# Antibody Fv design against a bacterial ubiquitin Mut7-C domain-containing protein

Target, ubiquitin Mut7-C domain-containing protein: MRVQVRLHASLRKYLPPDALDDTVVVELKPGATVADAIAALRIPPNHAKIAVVDGKQSDLEAPLEEGQQLSLFPPLAGGC

Starting Fv, numbered sequentially along each chain: VH: EVQLQQSGAELVRPGALVKLSCKASGFTVTNNFIHWVKQRPEQGLELIGWILLQYDIEIYDPKFQDKASITADTSSNTAYLQLSSLTSEDTAVYYCARTDTDDSSYWGQGTTLTVSS VL: DIKMTQSPSSMSASLGESVTITCKASRDVDIFLSWYQQKPWKSPKTLIYYTDELEDGVPSRFSGSGSGQDYSLTISSLESDDTATYYCLQINDDPYTFGSGTKLELK

All structures and changes in binding were computational predictions, and none was checked by experiment.

## Design 1

Heavy-chain Thr101Ser + Asp102Trp + light-chain Asp30Leu was predicted to bind far worse than the starting Fv. Originally, heavy-chain Thr101 lay against target Ala9, heavy-chain Asp102 formed a salt bridge with target Arg12, and light-chain Asp30 hydrogen-bonded to target His47. Trading both carboxylates for hydrophobic groups plausibly hurt, but the variant could not be placed reliably, and no substitution was isolated.

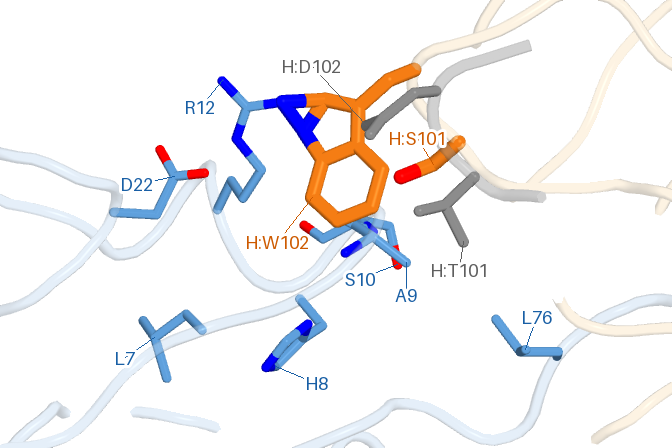
Heavy-chain Thr101Ser + Asp102Trp (old side chains gray, new orange) near target His8, Ala9 and Arg12 (blue). These views use one predicted model apiece and draw its polar contacts as dashes; some don't hold up in repeat predictions, and the text doesn't count them.

## Design 2

Heavy-chain Asp103Glu left predicted affinity essentially unchanged and was not kept. The aspartate had only grazed target Cys80, and the longer glutamate found no stable partner. Nearby, heavy-chain Thr99 moved its hydrogen bond from the backbone of target Gly78 to that of Ala77.

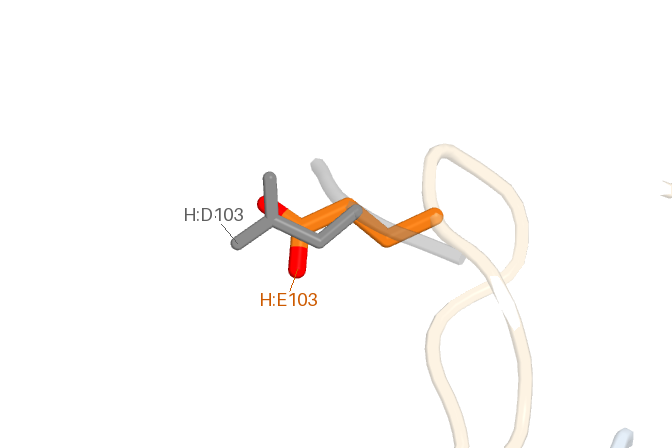
Heavy-chain Asp103Glu, with no target residue close enough to draw.

## Design 3

Heavy-chain Trp50Phe + light-chain Tyr49Lys + Asp94Glu roughly matched the starting Fv in silico and was set aside. Phenylalanine preserved the tryptophan's contact with target Ile50, suggesting that a smaller ring sufficed. Lysine gave up the tyrosine's packing against target Gly79 and Cys80 and merely brushed Gly78, while neither acid at light-chain position 94 engaged the target. Heavy-chain Thr99 gained a hydrogen bond to the target Gly79 backbone.

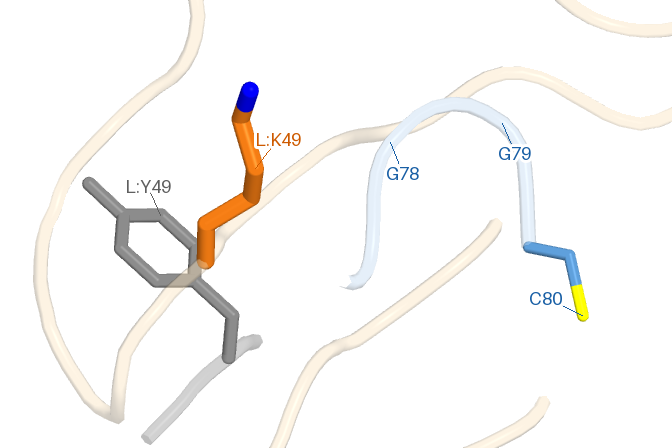
Light-chain Tyr49Lys beside target Gly78, Gly79 and Cys80.

## Design 4

With heavy-chain Asp102Glu + light-chain Tyr49Pro, predicted binding held level, and the starting Fv remained the current lead. Glutamate retained the salt bridge to target Arg12 and also packed against it, so charge seemed to matter more than length. Proline only skimmed target Ala77, and heavy-chain Ser105 lost its contact with target Gly78. The tyrosine's packing again looked dispensable.

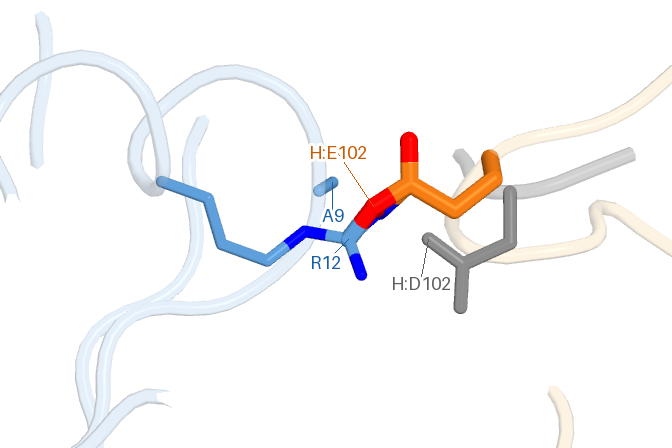
Heavy-chain Asp102Glu with target Ala9 and Arg12.

## Design 5

Light-chain Ile31Thr + Tyr49Lys + Asn92Ala was predicted to impair binding and was dropped. Threonine lost the isoleucine's packing against target His47, lysine made no lasting contact, and the backbone hydrogen bond from light-chain position 92 to target Lys49 disappeared. Since Tyr49Lys had been tolerated in design 3, the other two substitutions were the likelier causes, although neither was tested alone.

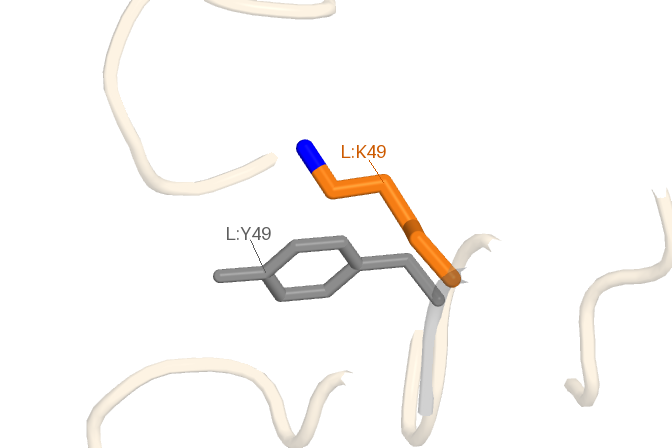
Light-chain Tyr49Lys, with the old binder overlaid on the new pose and no target residue in drawing range.

## Design 6

Heavy-chain Arg98Gln + Thr101Asp + light-chain Tyr96Arg was predicted to improve binding and became the current lead. Where threonine had simply rested against target Ala9, aspartate packed against target His8 and hydrogen-bonded to both His8 and the Ala9 backbone. It also engaged target Arg12 through a salt bridge and a backbone hydrogen bond.

Light-chain Arg96 kept the hydrogen bond to the target Leu76 backbone but lost the packing against Ala77, and heavy-chain Gln98 only grazed target Gly79. That glycine gained a backbone hydrogen bond from heavy-chain Thr99 and packing from light-chain Tyr36. An acid beside histidine and arginine offered an attractive explanation, but the three contributions could not be separated.

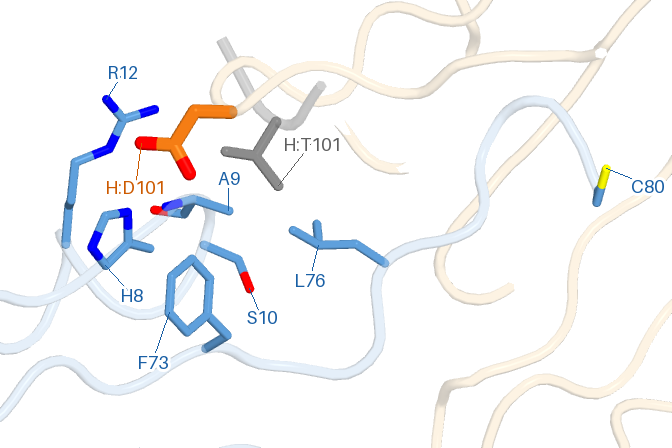
Heavy-chain Thr101Asp among target His8, Ala9, Ser10 and Arg12.

## Design 7

Heavy-chain Thr99Ser made little difference to predicted affinity and was not adopted. Threonine had packed against target Gly78 and hydrogen-bonded to the Gly78 and Gly79 backbones, whereas serine, lacking the methyl group, made only glancing contact. Heavy-chain Asp101 also lost its bond to target Ala9 and its salt bridge to Arg12, and heavy-chain Phe33 lost contact with target Ile50. The contacts did not explain why this cost so little.

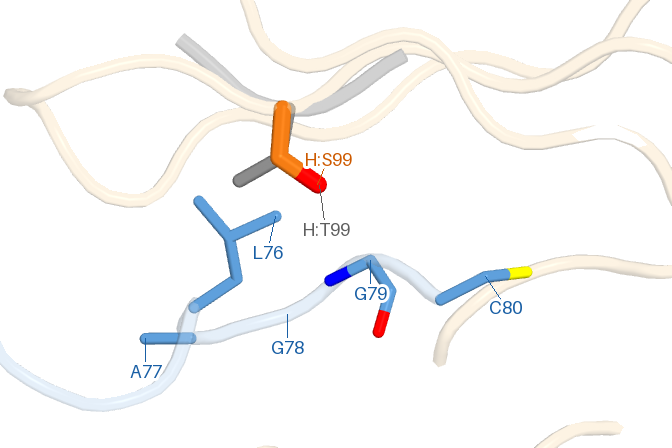
Heavy-chain Thr99Ser alongside target Leu76 through Cys80.

## Design 8

Heavy-chain Leu52Ile performed about as well in silico as the current lead, which was retained. Both isomers lay against target Phe73, consistent with a hydrophobic contact that tolerated either branching pattern. Heavy-chain Thr99 gained a hydrogen bond to the target Ala77 backbone, while heavy-chain Phe33 and Asp101 lost the same contacts as in design 7.

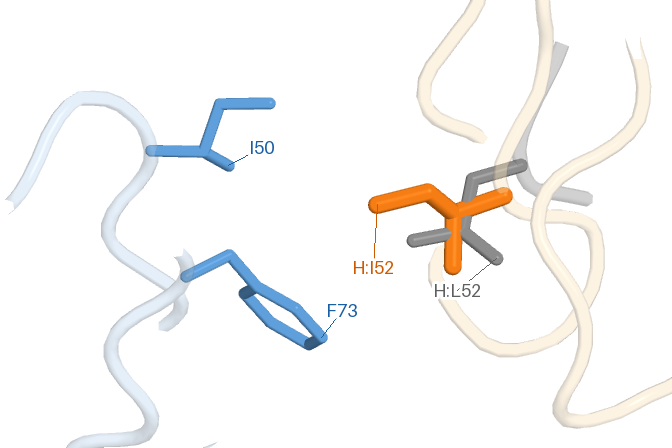
Heavy-chain Leu52Ile near target Ile50 and Phe73.

## Design 9

For heavy-chain Thr99Ile + light-chain Leu89Phe + Asp93Phe, predicted affinity was far lower, and the design was discarded. In the current lead, heavy-chain Thr99 hydrogen-bonded to target Gly78 and Gly79, light-chain Leu89 packed against target Cys80, and light-chain Asp93 scarcely reached target Lys49. No trustworthy complex emerged for the variant. Added bulk may have crowded the target's C-terminal tail.

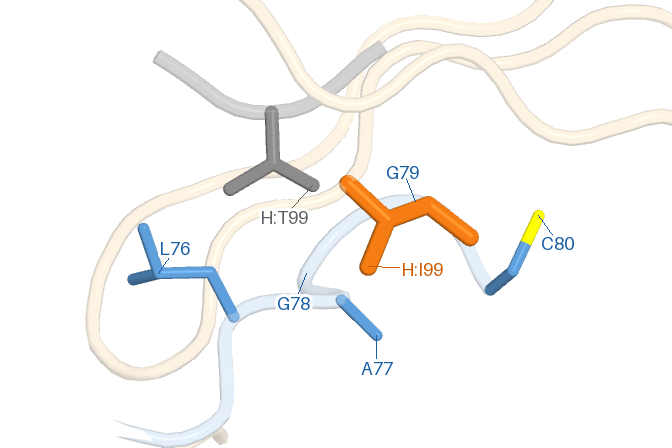
Heavy-chain Thr99Ile, overlaid on the earlier pose, beside target Leu76 through Cys80.

## Design 10

Heavy-chain Asp103Glu, tried again, outperformed the current lead in silico and replaced it. Aspartate had only brushed target Ala9, Ser10 and Leu76. Glutamate, one methylene longer, packed against them and hydrogen-bonded to the side chain and backbone of Ser10. Light-chain Phe98 also gained contact with target Cys80. Because the same substitution had been neutral in design 2, its extra reach apparently helped only once the design 6 substitutions were present.

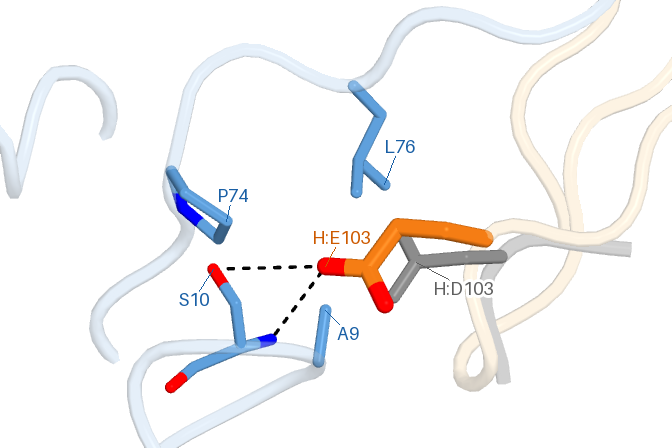
Heavy-chain Asp103Glu with target Ala9, Ser10, Pro74 and Leu76.

## Design 11

The modelled interface deteriorated with heavy-chain Thr99Ser + Ser105Ala, and the pair was rejected. The new serine lost threonine's packing against target Leu76 and Gly78 and its bond to the Gly79 backbone. Alanine traded contact with target Gly78 for a faint touch on Gly79. Hydrogen bonds from heavy-chain Asp101 to target Ala9 and heavy-chain Glu103 to target Ser10 also disappeared. Thr99Ser alone had been neutral earlier, so the pairing or the newer background may have been responsible.

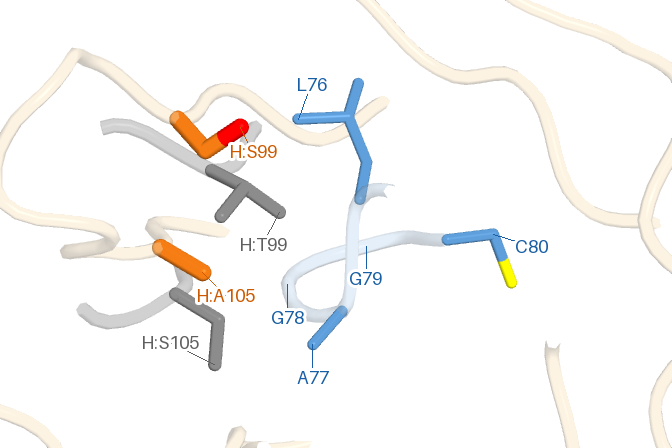
Heavy-chain Thr99Ser + Ser105Ala along target Leu76 through Cys80.

## Design 12

Heavy-chain Ser105Ile underperformed in silico and was not carried forward. Isoleucine packed against target Gly79 instead of Gly78, and target Cys80 lost its packing with heavy-chain His35 and light-chain Leu89 and Phe98. The larger, branched side chain probably pushed the end of the tail from its seat between the antibody chains.

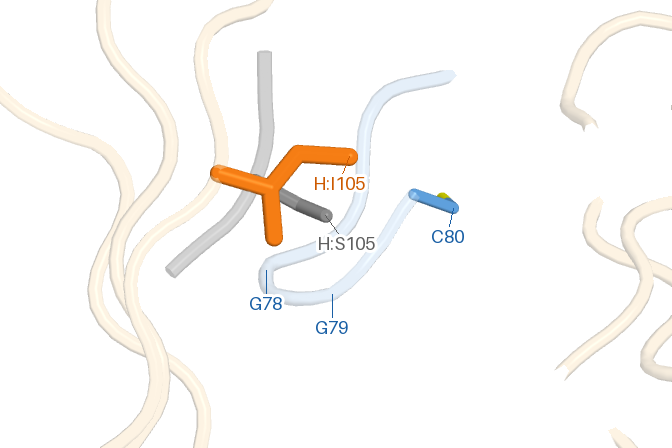
Heavy-chain Ser105Ile next to target Gly78, Gly79 and Cys80.

## Design 13

Heavy-chain Ser105Ala + light-chain Glu55Met gave higher predicted affinity and became the current lead. With heavy-chain Thr99 present, alanine preserved the serine's packing against target Gly78. Neither residue at light-chain position 55 made a persistent target contact. Heavy-chain Asp101 lost its bond to target Ala9, and heavy-chain Glu103 lost its packing there and a bond to target Ser10. The contacts therefore did not explain the gain, and neither substitution could be credited alone.

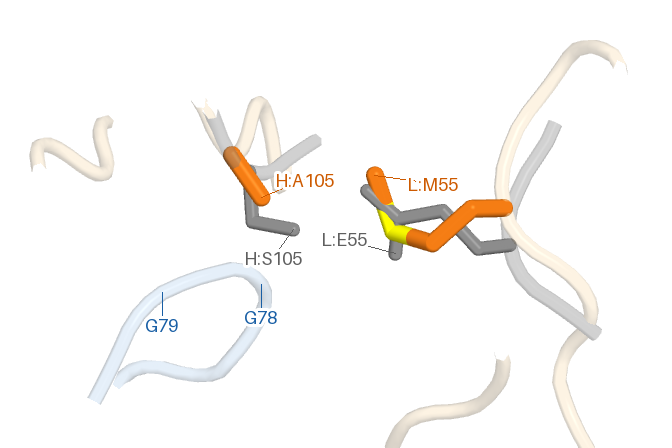
Heavy-chain Ser105Ala + light-chain Glu55Met with target Gly78 and Gly79.

## Design 14

Heavy-chain His35Tyr + Ala97Tyr + light-chain Tyr50Trp was predicted to bind much worse, leaving the current lead in place. The histidine had packed against target Cys80 and hydrogen-bonded to its backbone, with the alanine just within reach. Light-chain Tyr50 had bonded to the target Pro75 backbone. The variant's binding mode was too uncertain to interpret, but larger rings may have obstructed the tail, and tryptophan lacked the tyrosine's hydroxyl.

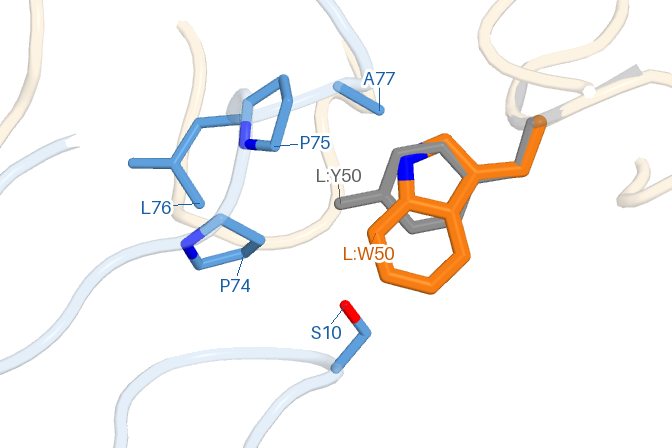
Light-chain Tyr50Trp, overlaid on the earlier pose, near target Ser10, Pro74 and Pro75.

## Design 15

Heavy-chain Thr99Met + light-chain Phe32Gly + Tyr50Asn sharply lowered predicted affinity and was not kept. Threonine had contacted target Leu76, phenylalanine had lain against target His47 and Pro75, and tyrosine had bonded to the Pro75 backbone. Modelling gave no dependable arrangement for the variant. Removing the aromatic rings, lengthening the side chain beside the tail, or both could have caused the decline.

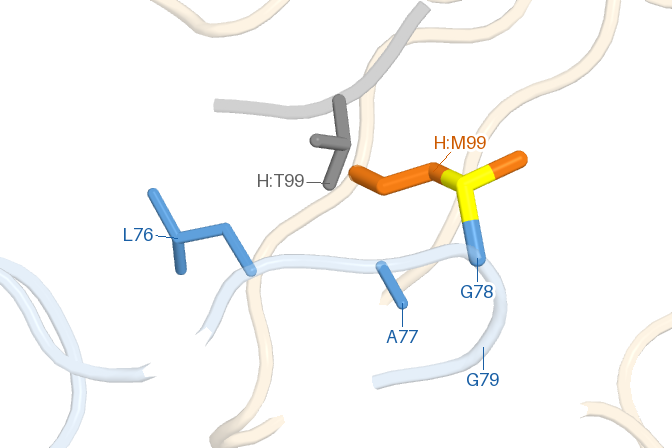
Heavy-chain Thr99Met beside target Leu76 through Gly79.

## What this target wants from a binder

Design 13 was the best overall, predicted to bind far better than the starting Fv, with moderate confidence in its modelled interface. It carried heavy-chain Arg98Gln + Thr101Asp + Asp103Glu + Ser105Ala and light-chain Glu55Met + Tyr96Arg.

Final Fv: VH: EVQLQQSGAELVRPGALVKLSCKASGFTVTNNFIHWVKQRPEQGLELIGWILLQYDIEIYDPKFQDKASITADTSSNTAYLQLSSLTSEDTAVYYCAQTDDDESAYWGQGTTLTVSS VL: DIKMTQSPSSMSASLGESVTITCKASRDVDIFLSWYQQKPWKSPKTLIYYTDELMDGVPSRFSGSGSGQDYSLTISSLESDDTATYYCLQINDDPRTFGSGTKLELK

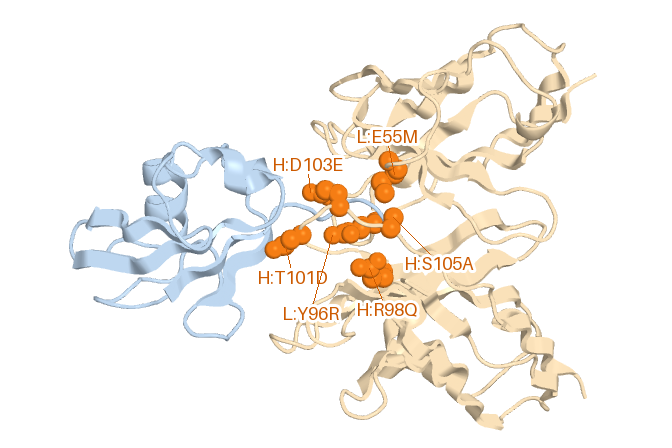
The final complex, with the target pale blue, the binder pale orange and side chains differing from the start as orange spheres.

The predictions favored an acidic heavy-chain CDR3, with Asp101 facing target His8 and either aspartate or glutamate at 102 facing target Arg12. Heavy-chain Glu103 helped in one background, although it held no steady contact in the final model.

Around the target's tail, they favored compact heavy-chain Thr99 and Ala105, hydrogen bonds from light-chain Tyr36, Thr46, Tyr50 and Arg96, and room for target Cys80 beside heavy-chain His35 and light-chain Leu89. Hydrophobic and aromatic side chains carried much of the rest: heavy-chain Phe33, Trp50, Leu52 and Tyr55 covered the target's Ile50 and Phe73 patch, while light-chain Ile31, Phe32 and Ile91 covered its His47 and Pro75 region. Light-chain Asp30 and Asn92 added hydrogen bonds around target Asn46, His47 and Lys49.

The predictions disfavored bulk at heavy-chain position 105. On the evidence of combined substitutions only, they also argued against crowding the tail elsewhere, removing the acid at heavy-chain position 102, and stripping light-chain contacts with target His47, Lys49 and Pro75.